The target was a DUF6292 domain-containing protein from Pseudonocardiaceae.

Target sequence: MKPDPGHVEATALRDYVETVAELLRVEPAASWSEPGSPSTAYIALAARHAGRFLMLQWTADSGWSLAVEPDGAEEPAVLARWPEPARPRPAVVARRVHEALTEAASHAKGSTHEPDSR

Starting minibinder: SDEEVEAIINPIKYLFRKIRRAVKNGAPPKKIRKYLRKIKKSFRLIAKHKKFKKEMKKVAKKIKDYVEENVDDPEVKEILDEIMEIVNS

Folding the sequences together gives this model.
Amino acid sequence: MKPDPGHVEATALRDYVETVAELLRVEPAASWSEPGSPSTAYIALAARHAGRFLMLQWTADSGWSLAVEPDGAEEPAVLARWPEPARPRPAVVARRVHEALTEAASHAKGSTHEPDSR
Amino acid sequence: SDEEVEAIINPIKYLFRKIRRAVKNGAPPKKIRKYLRKIKKSFRLIAKHKKFKKEMKKVAKKIKDYVEENVDDPEVKEILDEIMEIVNS
Repeated sequence: MKPDPGHVEATALRDYVETVAELLRVEPAASWSEPGSPSTAYIALAARHAGRFLMLQWTADSGWSLAVEPDGAEEPAVLARWPEPARPRPAVVARRVHEALTEAASHAKGSTHEPDSR
Repeated sequence: SDEEVEAIINPIKYLFRKIRRAVKNGAPPKKIRKYLRKIKKSFRLIAKHKKFKKEMKKVAKKIKDYVEENVDDPEVKEILDEIMEIVNS
């Protein structure tokens, strides 16, 4: 069996997305990629924000973004976007995601309990 | 392990959203079968961890009911039967 160009592109996209997932220590089964116009990808994260799971989304047009998994809502709430470059090296994606997750965790921890209230 | 399993349930829900969109856009059954095969593999991984069995059954039933109502394809039906066998075993 001989792969055609569309299969090669789909395989390359899958390999790219799975490499990003591996660097984030995400099981490849928790990822999905799909060539198209535009190509898209998804990575489920174990991390949470305000009790809700987070996810990564990617399109070839708009790059990676970190968002809250929707729970019946129409639009995911986006916490961070990285449009340029749209397809950075996997290590760049992983670094940006780790920084964003650290930043989100810091805000969640420090928000409500002040010792000098009133 | 448990964190990895929790992470896998969300791709199933994501792929179900893709199925709903594909049905609304009139996509051919081949595209639906592709999503369902990934969902089946994901259920197999989760099924190893009995802690999530109740949630798996709920999600699988929603997928089966929706797809059977909207897609008339013998191979789709076969994949749905396999999914139900996995989650009910």

Every structure and every effect on binding described here was predicted rather than measured, so each is at best an informed guess.

The first step was E6Q+P11N+K18D, all in the binder's first helix. E6 had paired with target R48 and touched F53, P11 had rested on target A30, Y42 and A44, and K18 had formed a salt bridge with target E34. The combination was predicted to be strongly deleterious, and the binder could no longer be placed reliably. Lost charge pairs may have contributed, but no single replacement could be blamed. The starting design remained the parent, meaning the best design so far, on which each new step was built.

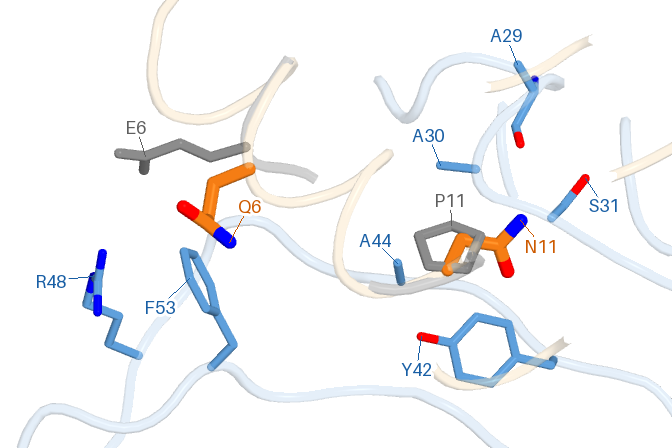
P11N and E6Q are laid onto the parent's pose near target A30, Y42, R48 and F53, with old side chains gray, new ones orange and target residues blue. In every panel, a dashed line is a polar contact in that particular model; some don't hold up in repeat predictions, and the text doesn't count them.

Next came E4N+P11W+K34D. Binder E4 had no stable partner, P11 lay against target A30, Y42 and A44, and K34, in the second helix, touched target W32 and paired with E34. The modelled interface deteriorated sharply, leaving no dependable arrangement. Tryptophan may have been too large for the proline's site, or target E34 may have repelled the aspartate.

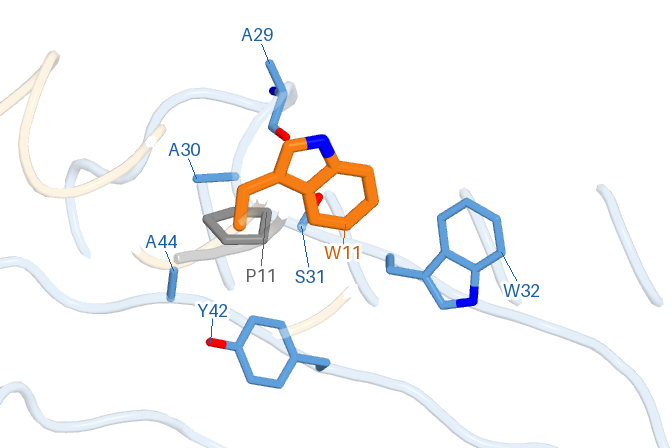
P11W is shown beside target A30, W32, Y42 and A44.

In Y14M+K31Y+K38D, the binder's old tyrosine had leaned on target W32 and Y42. Binder K31 had paired with target E34, while K38 had touched target W32 and hydrogen-bonded to the S31 backbone. This step was predicted to be severely damaging. No trustworthy pose emerged, perhaps because the packing around target W32 was disturbed from both helices.

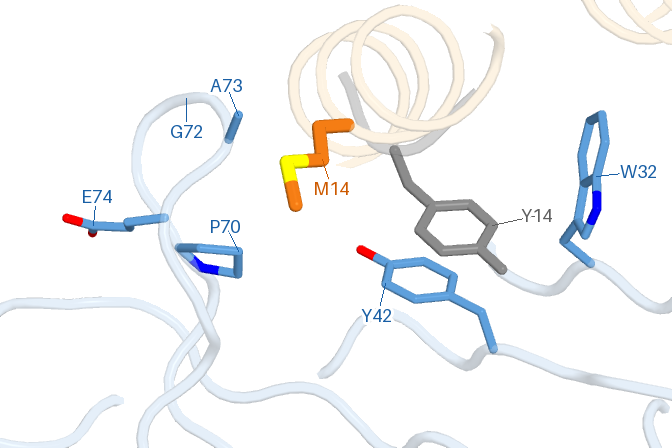
Y14M appears with target W32, Y42 and P70.

P11Y+K18T changed the proline facing target A30, Y42 and A44, along with the lysine paired with target E34. The prediction was strongly deleterious, with no clear placement of the binder. Crowding by the new ring and loss of the salt bridge were both plausible causes.

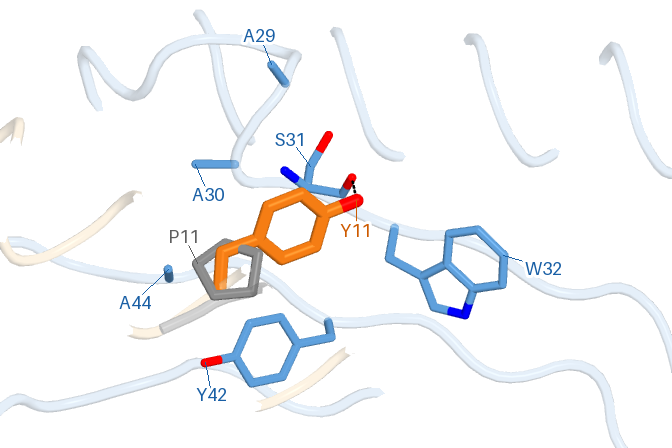
P11Y is drawn among target A30, W32, Y42 and A44.

The single replacement Y14T removed the binder ring that lay against target W32 and Y42. The modelled interface deteriorated greatly, and the pose became uncertain. Here the effect belonged to one position. A short, branched threonine probably could not cover those aromatic side chains, and it is also less suited to a helix.

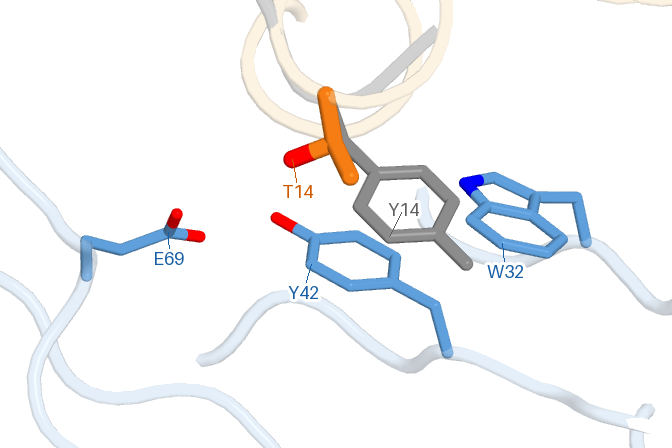
Y14T is shown with target W32, Y42 and E69.

Then came N10R+R17Y. Binder N10 had made a backbone hydrogen bond with target Y42 and touched E69, and binder R17 had paired with target E69 while resting on P70. The pair was predicted to be deleterious. R10 now paired with target E69, lay against A44 and F53, and bonded to the L45 and L54 backbone, while Y17 met target P70 and A73. But the binder shifted: its Y14 reached target M55, Q57 and P70, and its P11, K18 and Y35 lost target A44, E34 and W32, respectively. The new contacts apparently did not make up for that displacement.

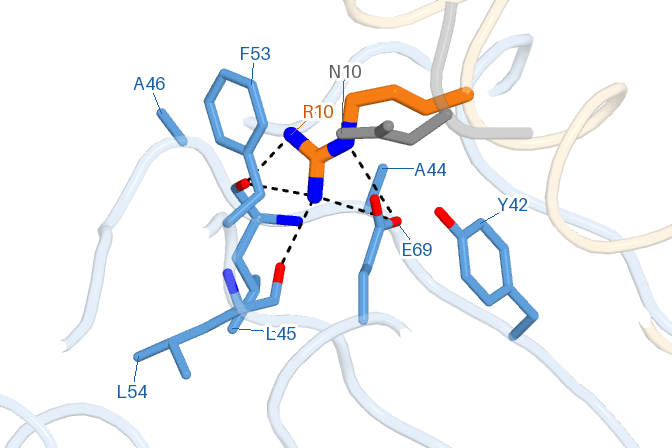
N10R appears among target A44, L45, F53, L54 and E69.

L15K put a charge where a binder leucine had touched target W32. The replacement was predicted to be damaging. The lysine still reached that ring, and binder K18 gained a hydrogen bond to target T40, so the contacts alone did not explain the result. Partly burying a charge may have been the cost.

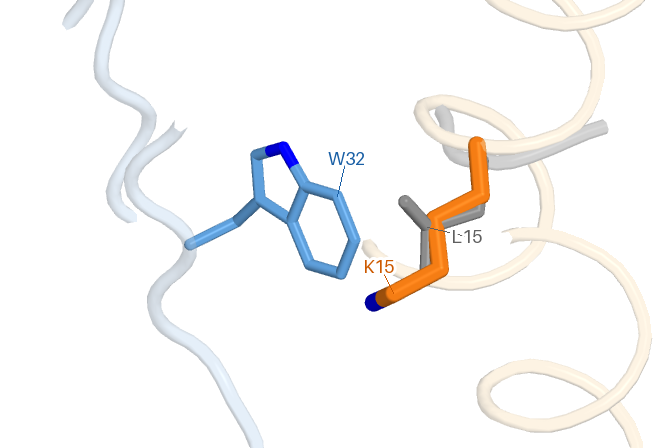
L15K is drawn next to target W32.

In E4Q+A7S+L15F, binder E4 had lacked a lasting contact, A7 had only grazed target A44, and L15 had rested on target W32. The modelled interface deteriorated. Q4 brushed target R25 and A46, S7 met target A46 and F53, F15 stayed on target W32, and binder N10 picked up target F53. These gains offered no clear explanation, though a hydroxyl on a nonpolar patch or extra bulk at position 15 could have been unfavorable.

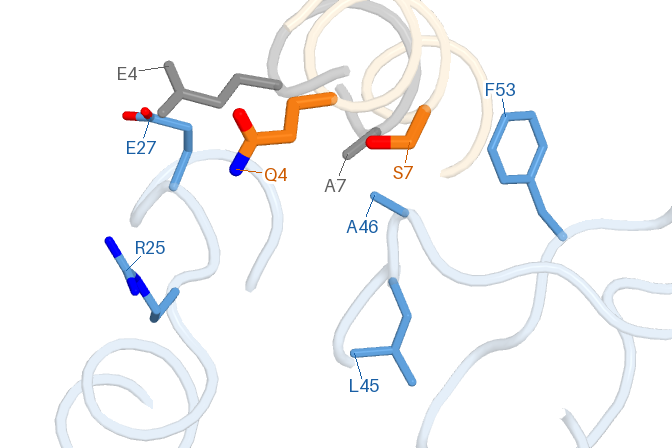
A7S and E4Q are shown with target R25, E27, A46 and F53.

Y14W+R17M+K38Y altered the tyrosine on target W32 and Y42, the arginine on target E69 and P70, and the lysine on target S31 and W32. It was predicted to be highly damaging, and no reliable contacts could be read. Larger rings may have crowded target W32, and methionine could not preserve the salt bridge.

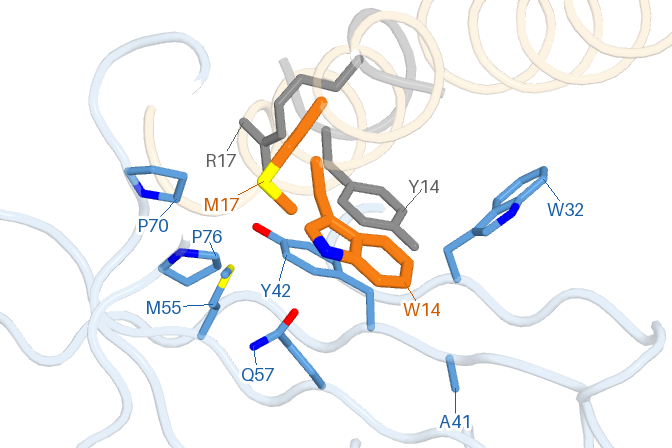
Y14W and R17M appear near target W32, Y42, M55 and P70.

I8K+Y14R+R17Y followed. Binder I8 had no consistent partner, whereas Y14 covered target W32 and Y42, and R17 met target E69 and P70. The predicted effect was strongly deleterious, with the binder's position left unresolved. Given Y14T, losing the ring at position 14 was a likely contributor.

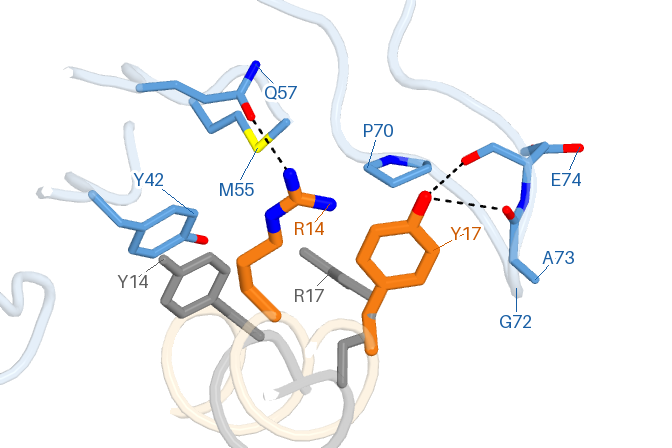
R17Y and Y14R are drawn with target Y42, M55, Q57 and P70.

The next step was E4Q+A7L+V76A. Binder A7 had just brushed target A44, and neither E4 nor V76, in the fourth helix, had held a stable contact. The combination was predicted to be beneficial and became the parent. L7 nestled against target L45, A46 and F53, Q4 grazed target R25 and E27, and binder K18 gained a hydrogen bond to target T40. A76 still had no partner. Leucine covering a nonpolar patch was the likeliest explanation, although it was never tested alone.

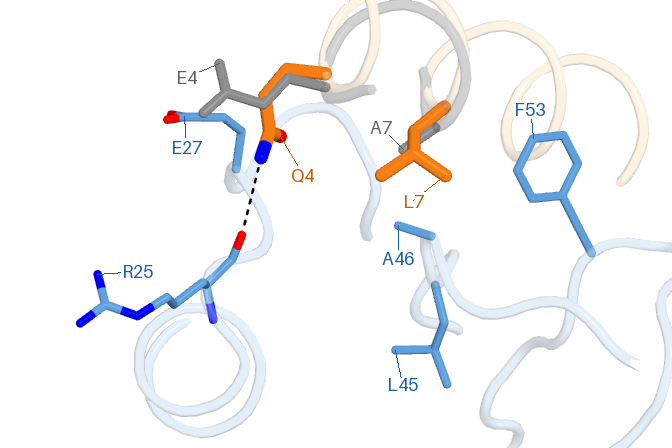
A7L and E4Q are shown beside target R25, E27, L45, A46 and F53.

On this parent, R37E+S42A+H49R changed two residues in the second helix and one in a loop. Of these, only S42 had even a faint contact, with target A29. The modelled interface deteriorated severely. None of the new side chains engaged the target, and binder K34 slipped off target W32. So small a change in contacts did not account for so large an effect.

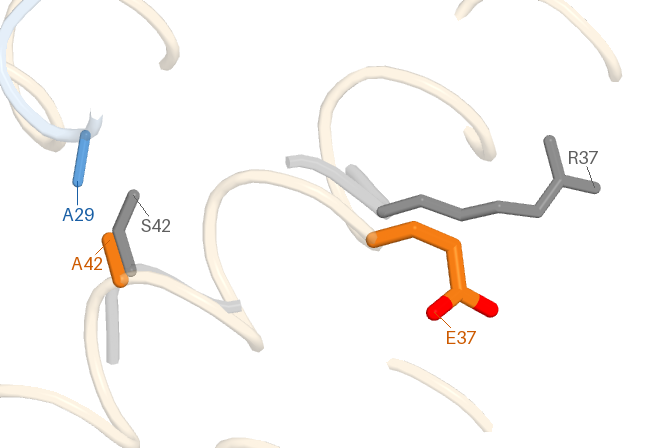
S42A and R37E appear with target A29.

L7A+R37N+K38L shortened the leucine on target L45, A46 and F53, changed the unengaged R37, and replaced the lysine on target S31 and W32. This was predicted to be deleterious. A7 kept only target F53, and L38 touched target W32 without bonding to S31. Binder K34 and Y35 both left target W32, although K34 gained a salt bridge to target E34. The result fitted a useful role for L7 without isolating it.

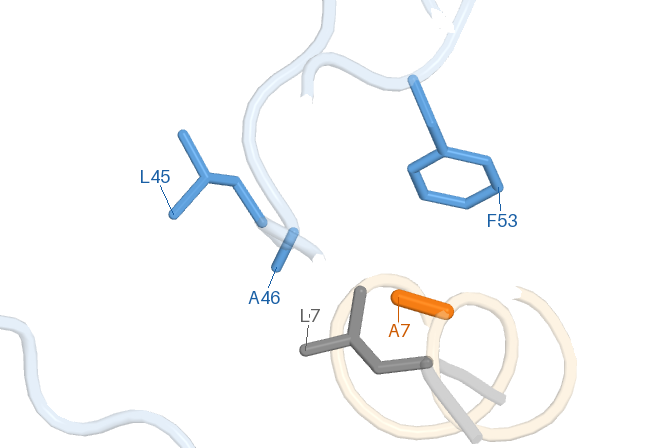
L7A is drawn against target L45, A46 and F53.

K38R+S42L was confined to the second helix, where K38 had bonded to the target's S31 backbone and touched W32, and S42 had skimmed target A29. The modelled interface improved, and both replacements passed into the parent. R38 kept the lysine's contacts and also bonded to the target's A29 backbone, L42 settled on that same alanine, and binder K34 paired with target E34. Arginine's additional hydrogen-bond donors, leucine's larger nonpolar surface, or both could have helped.

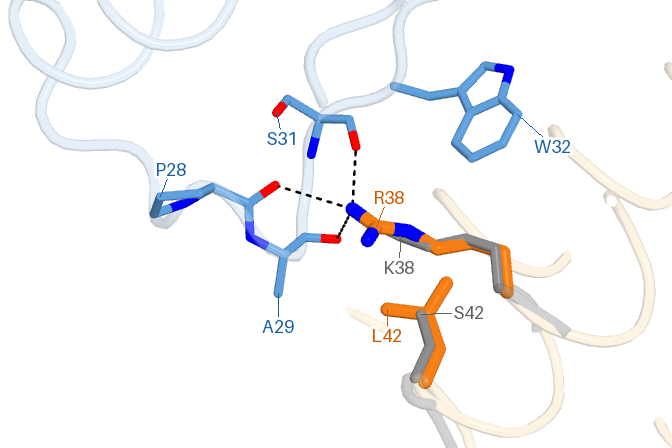
K38R and S42L are shown with target P28, A29, S31 and W32.

R38G then removed the side chain that bonded to the backbone of target A29 and S31 and lay on W32. It was predicted to be about neutral, and the parent kept its arginine. Glycine hardly reached target W32, and binder K31 took over from K34 as a partner of target E34. The arginine's contacts thus seemed dispensable here, which hinted that L42 had mattered more in the preceding step.

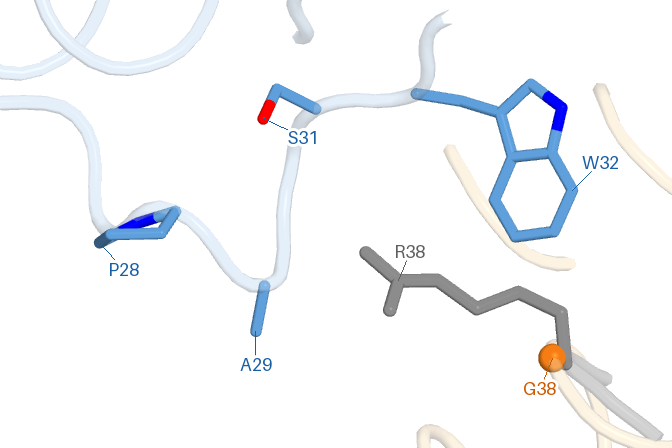
R38G appears near target P28, A29, S31 and W32.

P11N, now on its own, replaced the proline resting on target A30, Y42 and A44. It was predicted to be advantageous and was carried forward. N11 stayed against target A30 and Y42 and hydrogen-bonded to the A29 and S31 backbone. Binder E3 reached target A46 and Q4 bonded to the target's E27 backbone, while binder K34 left target W32 and R38 lost its bond to target A29. A small amide probably suited this site because it can donate hydrogen bonds, which proline cannot. The first step's outcome may therefore have reflected its other replacements or its different parent.

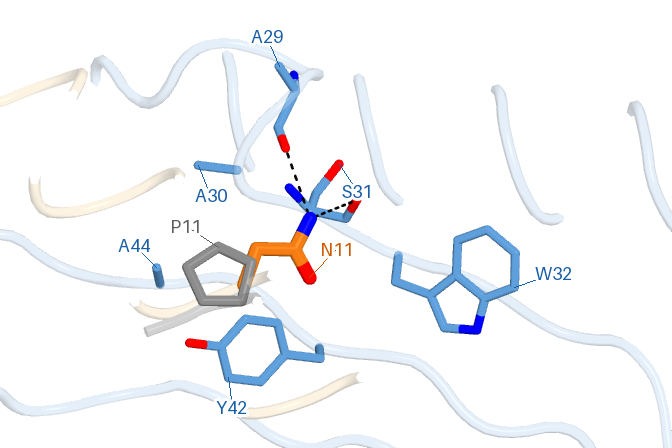
P11N is drawn among target A29, A30, S31 and Y42.

Y14M+R17Y exchanged the tyrosine on target W32 and Y42 and the arginine on target E69 and P70. The pair was predicted to be damaging. M14 touched target Y42, M55 and P70 but missed W32, and Y17 kept only target P70. Binder K18 moved from target E34 and T40 onto W32, and binder N10 traded target E69 for F53. Lost aromatic packing and lost salt bridges probably shared the responsibility.

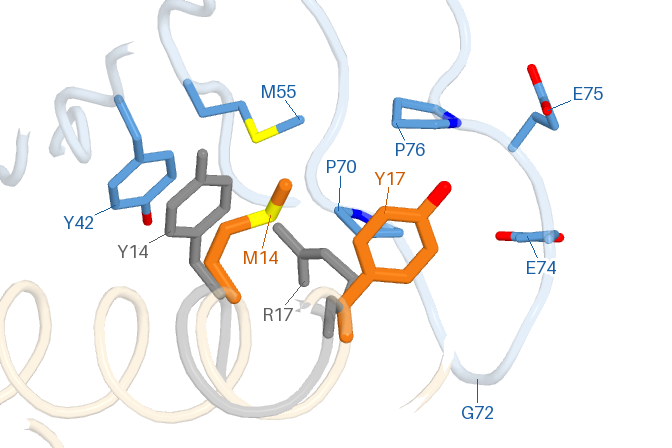
Y14M and R17Y are shown with target Y42, M55 and P70.

The best design was therefore the parent carrying E4Q+A7L+P11N+K38R+S42L+V76A. Its interface was modelled with confidence and was predicted to be greatly improved over the start.

Final sequence: SDEQVELIINNIKYLFRKIRRAVKNGAPPKKIRKYLRRIKKLFRLIAKHKKFKKEMKKVAKKIKDYVEENVDDPEAKEILDEIMEIVNS

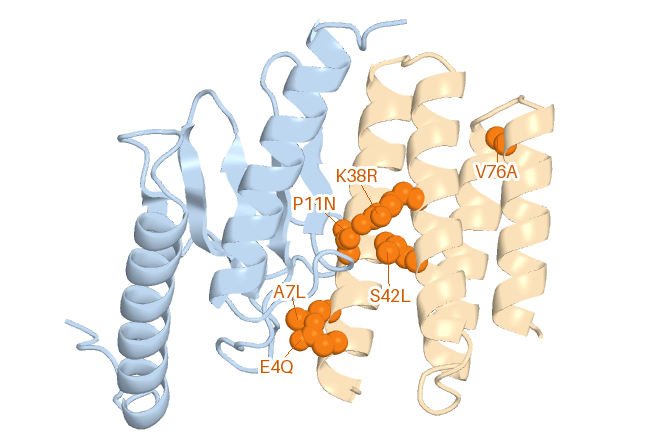
The final complex is shown with the target pale blue, the binder pale orange and the side chains that differ from the start as orange spheres.

Taken together, the predictions favored a first helix that carried most of the interface. They favored a leucine-sized nonpolar residue at binder position 7, against target V26, A44, L45, A46 and F53, and a small hydrogen-bonding amide at 11, facing the target's A29 and S31 backbone. Tyrosine at 14 suited target W32 and Y42, with leucine at 15 also on W32. Positive side chains at 17 and 18 matched target E69 and E34, though neither was varied alone.

In the second helix, the favored design kept K34 and Y35 at target E34, with Y35 also on target W32, and placed a leucine at 42 over target A29. Position 38 tolerated glycine once that leucine was present.

The predictions argued most directly against shrinking Y14 to threonine or putting lysine at 15. Less directly, because the replacements came in groups, they disfavored large rings at 11, acidic residues facing target E34, and loss of the arginine at 17. They also gave no automatic reward for extra contacts, particularly when the binder shifted away from existing ones to make them.